Engineer: The target is a probable thioesterase from Bacteroidota, possibly one domain of it: MKKSTYSFRVRYGETDKMGVVYHANYAQYLELGRTEWLRNIGFSYKWMEDNNIILPVINLNINYKKSAYYDDELCVVTKLKKLPTYRIEFYYEIRNNSGEILVTAETTLVFINNETKKLMKAPNYLLEKLKE

The starting minibinder is: DDVVFEFRVNPNMRVFVVRDDDDDYLFLIVERRPSGGYIFWIYIVPADPGAEARIRRIAAEVARAQ

The predicted pose of the binder on its target:
Amino acid sequence: MKKSTYSFRVRYGETDKMGVVYHANYAQYLELGRTEWLRNIGFSYKWMEDNNIILPVINLNINYKKSAYYDDELCVVTKLKKLPTYRIEFYYEIRNNSGEILVTAETTLVFINNETKKLMKAPNYLLEKLKE
Amino acid sequence: DDVVFEFRVNPNMRVFVVRDDDDDYLFLIVERRPSGGYIFWIYIVPADPGAEARIRRIAAEVARAQ
């Protein structure tokens, strides 16, 4: 399935006293990757908001393999694990310039119709975009 | 039809259960707040013969905590 890559630099404020990225900031990096993946297929968070769809994260699994440091250039590789149902599931890798995997991760999100307050399946609009 | 069942825990709290795939139920607990907002709890449980009982226990615990 389609994958997306998003590059960024680690900022000073994202690191602890040892100059190492604080573990909680990796969740924000994953969000950057997921947001860009969704934007790239035309199913942005803004589009969902305008169409009364909310997409909360219900599970986050992060495996920390190697540290990142202030001013490192990192990228988030984001890809869909399988076709969405009531859930959409992503797999992530965060890599450095050398191509080393620093973090692997998975998220599960669910579709909720914000008008009815019920679970909903992935919209046909999204499924059609995934075929393109 | 993907909807397995739904029920109310109390007048302000509803549970909606779907079969998401062969292995799992996905369920949503929705509480309507007096202030006009909503709170969601979202769970995944294995779709086995004990699943409904577990779902009902979880929903009851959420209701008691409120």
């Amino acid at each position: 399935m389609k994958k997306s890559t998003y590059s960024f630099r680690v900022r000073y404020g994202e690191t602890d006293k040892m100059g190492v990225v604080y573990h909680a900031n990796y969740a924000q990096y994953l969000e950057l990757g997921r947001t860009e993946w969704l934007r790239n297929i035309g199913f942005s968070y803004k589009w969902m908001e305008d169409n009364n769809i909310i997409l909360p994260v219900i599970n986050l699994n992060i495996n920390y393999k190697k540290s990142a440091y202030y001013d490192d250039e990192l990228c988030v590789v984001t890809k869909l694990k399988k076709l969405p149902t009531y859930r959409i599931e992503f797999y992530y890798e965060i890599r450095n310039n050398s191509g080393e995997i620093l973090v692997t991760a998975e998220t599960t999100l669910v579709f909720i119709n914000n008008e009815t307050k019920k679970l909903m399946k992935a919209p046909n609009y999204l499924l059609e975009k995934l075929k393109e | 039809d993907d909807v397995v069942f739904e029920f109310r825990v109390n007048p302000n709290m509803r549970v909606f259960v779907v079969r998401d795939d062969d292995d799992d139920y996905l369920f949503l607990i929705v509480e309507r707040r007096p202030s006009g907002g909503y709170i969601f709890w979202i769970y995944i449980v294995p779709a086995d013969p004990g699943a409904e009982a577990r779902i009902r226990r979880i929903a009851a615990e959420v209701a008691r905590a409120q």

Analyst: All structures and outcomes here are computed, so "better" and "worse" refer to predictions, not measured affinities.

Engineer: What does F16→Y do in the binder's second strand?

Analyst: Predicted affinity is essentially unchanged. F16 lies against the target's K118 and L119, while tyrosine keeps only K118. The added hydroxyl brings no apparent benefit, so F16 stays.

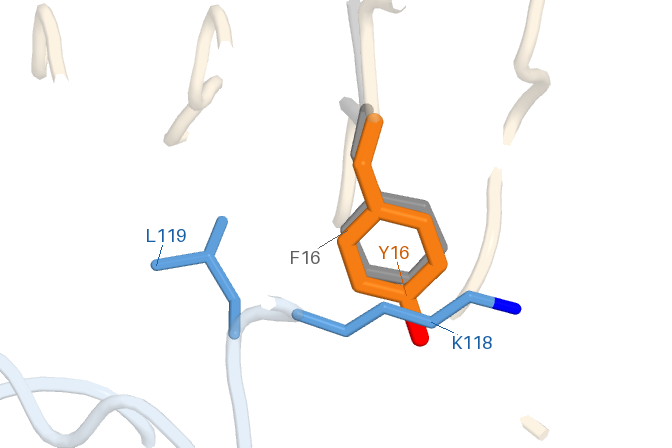
F16→Y beside K118 and L119, with the old side chain gray, the new one orange and target residues blue. Here and below, any dashes link polar atoms that lie close in one sampled model; the text goes by what most predictions agree on, which may be fewer bonds.

Engineer: And F40→N, in the fourth strand?

Analyst: That mutant is expected to be a much weaker binder and is dropped. F40 rests on the target's I54, I112 and K117; with asparagine, no reliable bound arrangement emerges. A small polar amide is probably a poor cover for the two isoleucines.

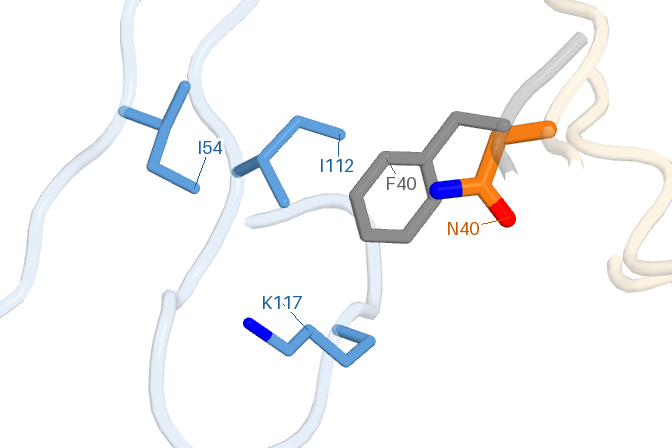
F40→N with the target's I54, I112 and K117.

Engineer: How about F16→E/V18→A/D24→Q/L26→D?

Analyst: The predicted effect is strongly negative, so the set is discarded. Originally, F16 touches the target's K118 and L119, V18 touches Y86, D24 pairs with R87, and L26 sits on Y86, V110 and L119. The mutant cannot be placed with confidence. Putting a charge against L26's nonpolar partners may be costly, but no replacement can be blamed individually.

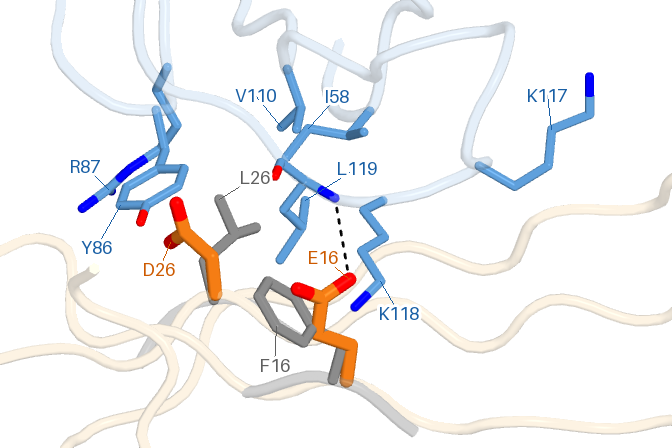
L26→D and F16→E near the target's Y86, V110, K118 and L119.

Engineer: What about D24→Q alone?

Analyst: It is predicted to bind about as well as the start. The third strand's salt bridge to the target's R87 becomes a hydrogen bond, suggesting that this charge is dispensable. With nothing gained, D24 remains.

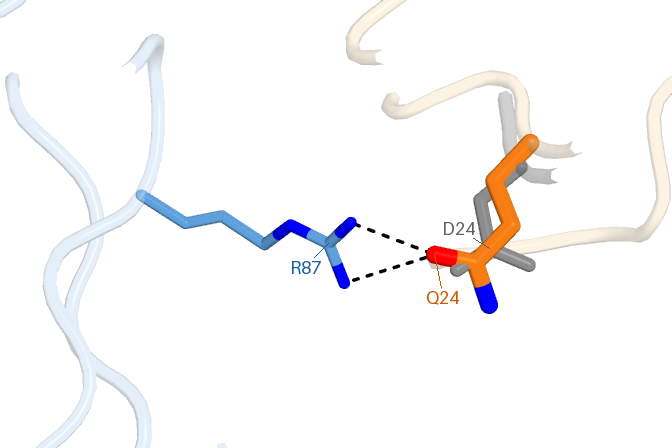
D24→Q beside the target's R87.

Engineer: What happens with F16→Q?

Analyst: This is expected to enhance affinity. Glutamine preserves the packing on the target's K118 and L119 and adds a hydrogen bond to the L119 backbone. Its flexible amide apparently reaches a polar group that neither aromatic residue engages. This becomes the best design so far.

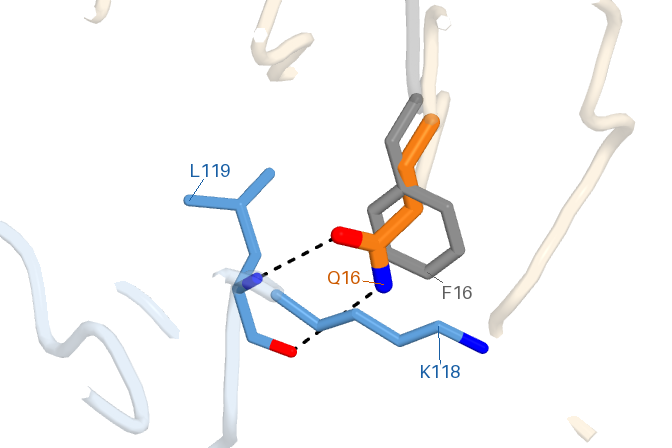
F16→Q with the target's K118 and L119.

Engineer: On that design, what does V30→A do?

Analyst: The predicted effect is neutral. V30, in the third strand, leans on the target's K117, which alanine only grazes. The binder's R14 gains packing on K118, while D2 loses its packing on K121. The valine's contact seems to matter little, and the replacement is not kept.

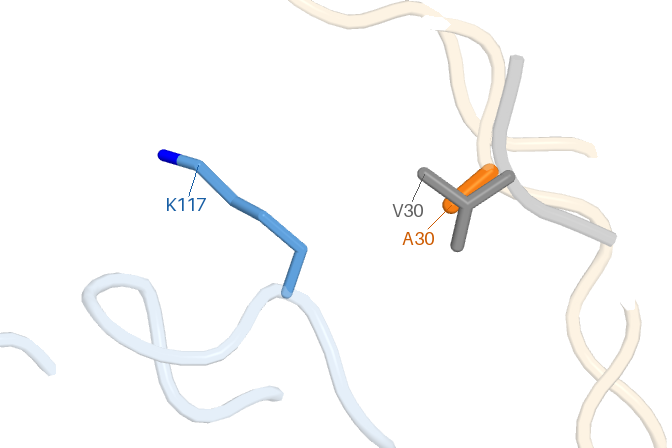
V30→A beside the target's K117.

Engineer: And I44→W, in the fourth strand?

Analyst: Predicted affinity is lower, so I44 stays. Tryptophan retains isoleucine's contacts with the target's I58 and R87 and also reaches T108. Several neighbors adjust, with the binder's D20 shifting its packing from R87 to Y86. The bulky ring may disturb the fit, though the contacts give no clear explanation.

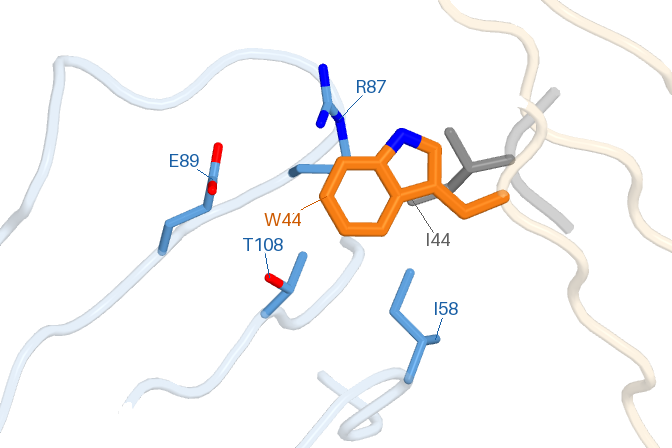
I44→W near the target's I58, R87 and T108.

Engineer: What does D24→E change?

Analyst: Predicted affinity holds level. Glutamate is longer than aspartate but makes the same salt bridge with the target's R87. The position appears to tolerate some variation in length as well as charge, and D24 is retained.

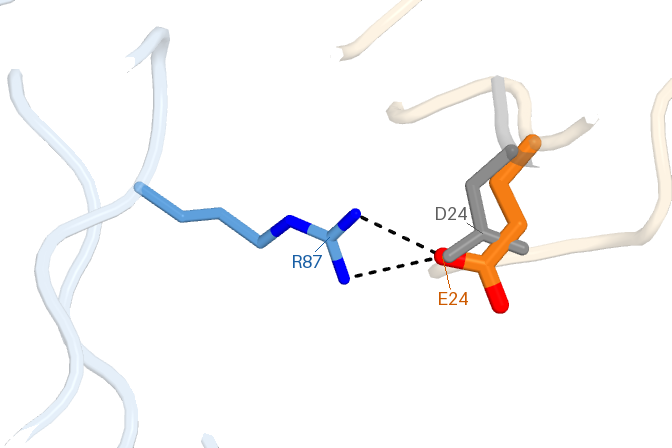
D24→E with the target's R87.

Engineer: How does V30→L fare?

Analyst: It is expected to leave affinity about the same. Leucine meets the target's K117 as valine does, while the binder's R14 gains packing on K118 and V18 loses it on L119. Neither shrinking nor enlarging this side chain helps, so valine stays.

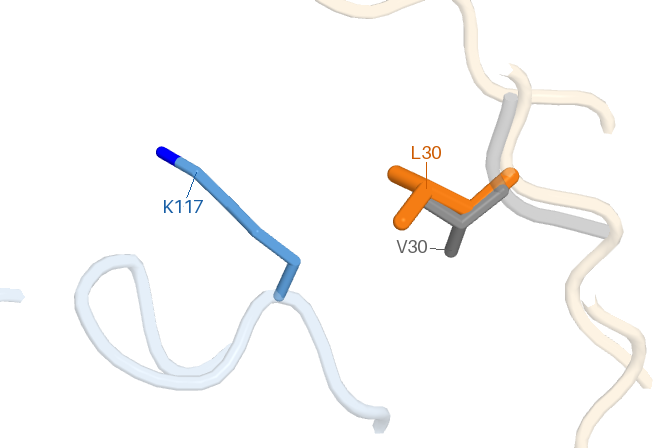
V30→L beside the target's K117.

Engineer: What about D2→H/D20→Y/F40→Y/I44→M?

Analyst: This mutant is predicted to bind far worse and is set aside. H2, in a loop, still touches the target's Y86 and K121 but lacks the salt bridge to K121. Y20 hydrogen-bonds to R87, giving up aspartate's salt bridge there and its hydrogen bonds to T85 and the Y86 backbone. Y40 keeps phenylalanine's partners, whereas M44 slips off I58 and R87. The binder's D24 also loses R87. Several of these losses could contribute.

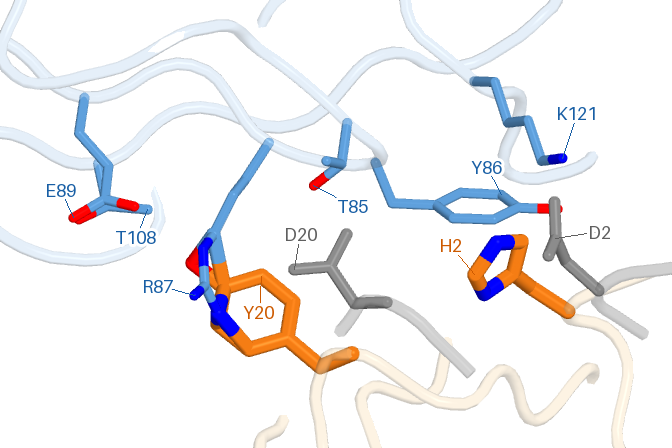
D20→Y and D2→H near the target's T85, Y86, R87 and K121.

Engineer: And F27→A, in the third strand?

Analyst: It is expected to be a stronger binder and becomes the best design so far. The contacts do not explain why. F27 only brushes the target's L119, and alanine has no lasting contact. Elsewhere, the binder even loses D2's packing on K121, E6's salt bridge to K118 and L26's packing on V110. An indirect effect on the binder's shape is possible.

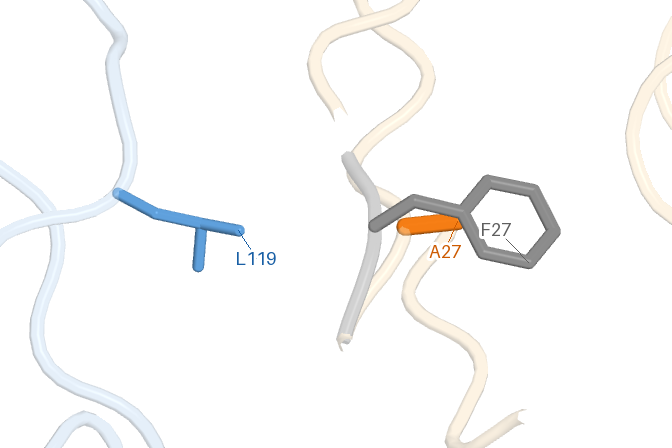
F27→A near the target's L119.

Engineer: What does D20→Y do by itself on that design?

Analyst: It is expected to reduce affinity sharply, so D20 stays. Tyrosine packs against and hydrogen-bonds to the target's R87, but the salt bridge and the hydrogen bonds to T85 and the Y86 backbone disappear. The binder's D21 and D24 also lose their salt bridges to K82 and R87, respectively, and L26 moves from Y86 to V110 and L119. The compact carboxylate in the second strand probably organizes this whole polar network.

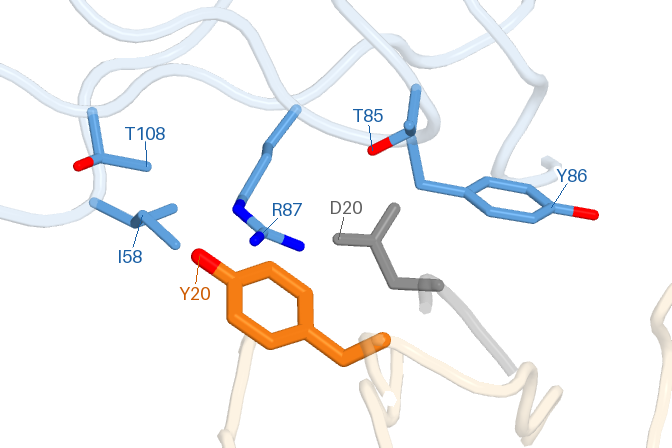
D20→Y with the target's T85, Y86 and R87.

Engineer: How about R14→H/R19→Y/L28→W/Y38→Q?

Analyst: Predicted affinity is much lower, and none of these is carried forward. R14 hydrogen-bonds to the backbone of the target's T116 and K117, whereas the shorter histidine merely skims K118. Position 19 hardly reaches Y86 either way, and Q38 keeps tyrosine's contact with K117. W28 retains K118 and L119, adding I112 and a hydrogen bond to the K117 backbone. However, the binder's F40 loses I112 and K117, and I44 loses I58. Crowding by tryptophan and the loss of arginine's bonds are both plausible causes.

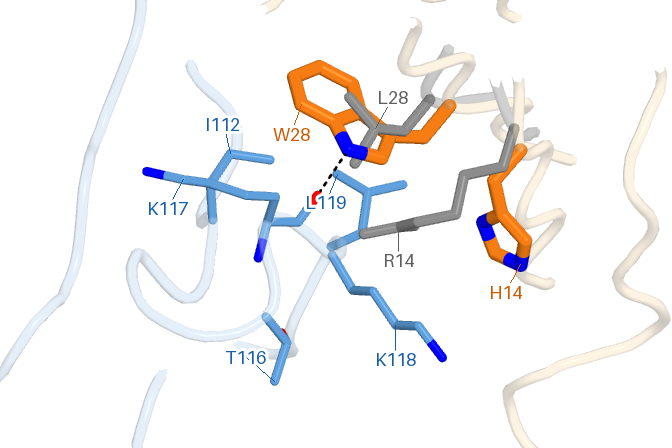
L28→W and R14→H near the target's I112, T116, K117, K118 and L119.

Engineer: What happens with D23→E/L26→I/G37→R/I55→V?

Analyst: The predicted effect is positive, making this the best design so far. L26 was packing only on the target's Y86, while I26 reaches Y86, R87 and L119. Positions 23 in a loop, 37 in the fourth strand and 55 in the helix make no sustained target contact before or after. Isoleucine suits a strand and may fit this patch better, but the gain can only be credited to the set.

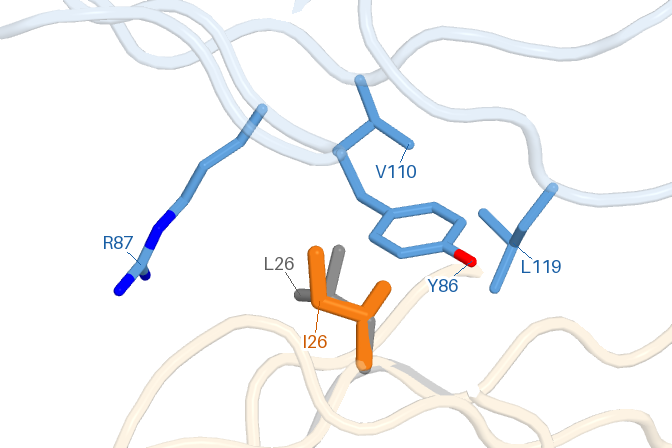
L26→I with the target's Y86, R87, V110 and L119.

Engineer: And F40→L on that design?

Analyst: It is predicted to bind about equally well, so F40 remains. Leucine only lightly touches the target's I54 and I112 and leaves K117, which the binder's V30 picks up. Compared with asparagine's result, this suggests that nonpolar character matters more here than an aromatic ring.

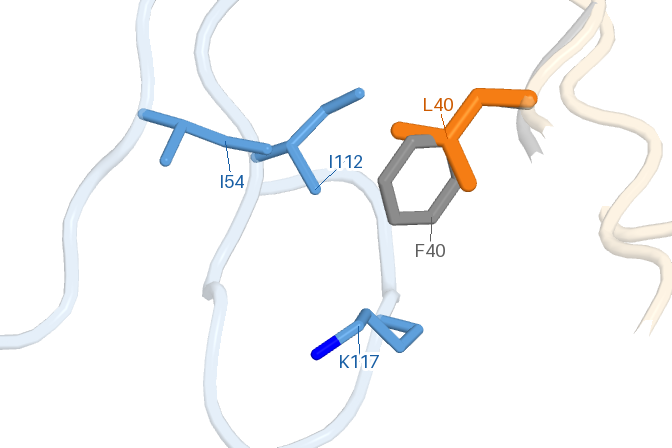
F40→L near the target's I54, I112 and K117.

Engineer: What about Q16→I/V18→L/L28→F/Y38→F?

Analyst: That is expected to be a far weaker binder and is not kept. I16 loses glutamine's packing on the target's K118 and L119, along with the backbone hydrogen bond. L18 still meets Y86 and L119, and F28 still meets K118 and L119, but F38 lets go of K117. The binder's R14 also loses its bonds to the T116 and K117 backbone, and F40 loses I54. Weaker anchoring to this target loop is a likely reason, though no replacement is isolated.

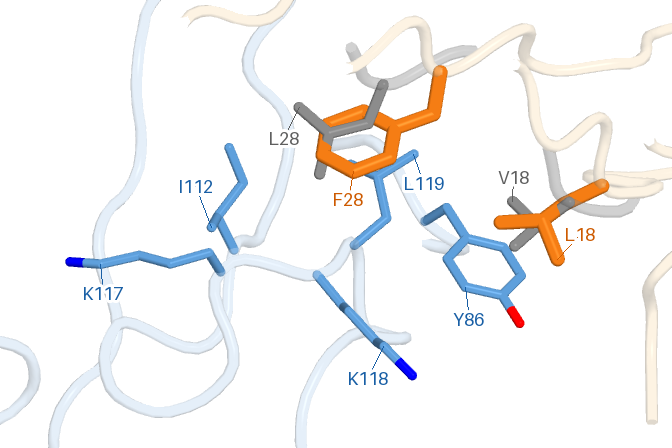
L28→F and V18→L near the target's Y86, K118 and L119.

Engineer: Which design is best overall?

Analyst: The one carrying F16→Q/D23→E/L26→I/F27→A/G37→R/I55→V. It is predicted to bind far better than the start, with a confidently modelled interface. Its sequence is: DDVVFEFRVNPNMRVQVVRDDDEDYIALIVERRPSGRYIFWIYIVPADPGAEARVRRIAAEVARAQ

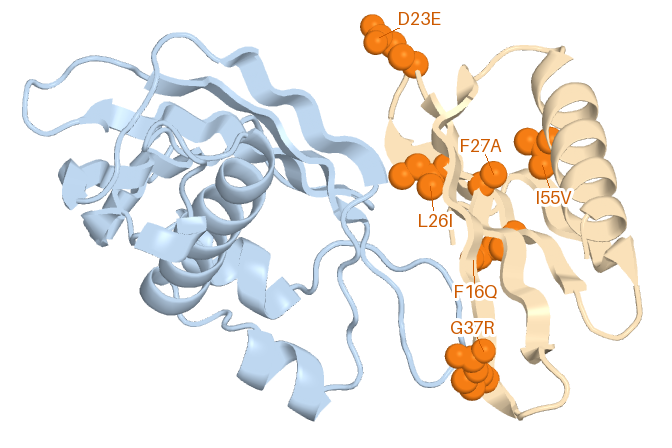
The final complex, with the target pale blue, the binder pale orange and side chains that differ from the start as orange spheres.

Engineer: So what does this target want from a binder?

Analyst: The predictions favor a sheet with a nonpolar middle and well-placed polar groups on either side. The binder's V18, I26, L28, F40, I42 and I44 together cover the target's I54, I58, Y86, V110, I112 and L119. Position 40 accepts phenylalanine or leucine, and position 44 favors isoleucine over tryptophan.

On one side, aspartate at binder position 20 engages the target's T85, Y86 and R87. D21 and D24 add salt bridges, although position 24 also accepts glutamate or glutamine. On the other, R14 and Q16 hydrogen-bond to the target's backbone at T116, K117 and L119, with glutamine favored over either aromatic tried at 16. The binder's Y38 rests on K117, and D2 pairs with K121. Position 30 tolerates several sizes, and position 27 favors alanine over phenylalanine.

The predictions argue against asparagine at 40, tyrosine at 20 and, more tentatively, combinations that remove those backbone hydrogen bonds or put charge in the nonpolar middle. A larger side chain that touches more of the target does not necessarily raise predicted affinity.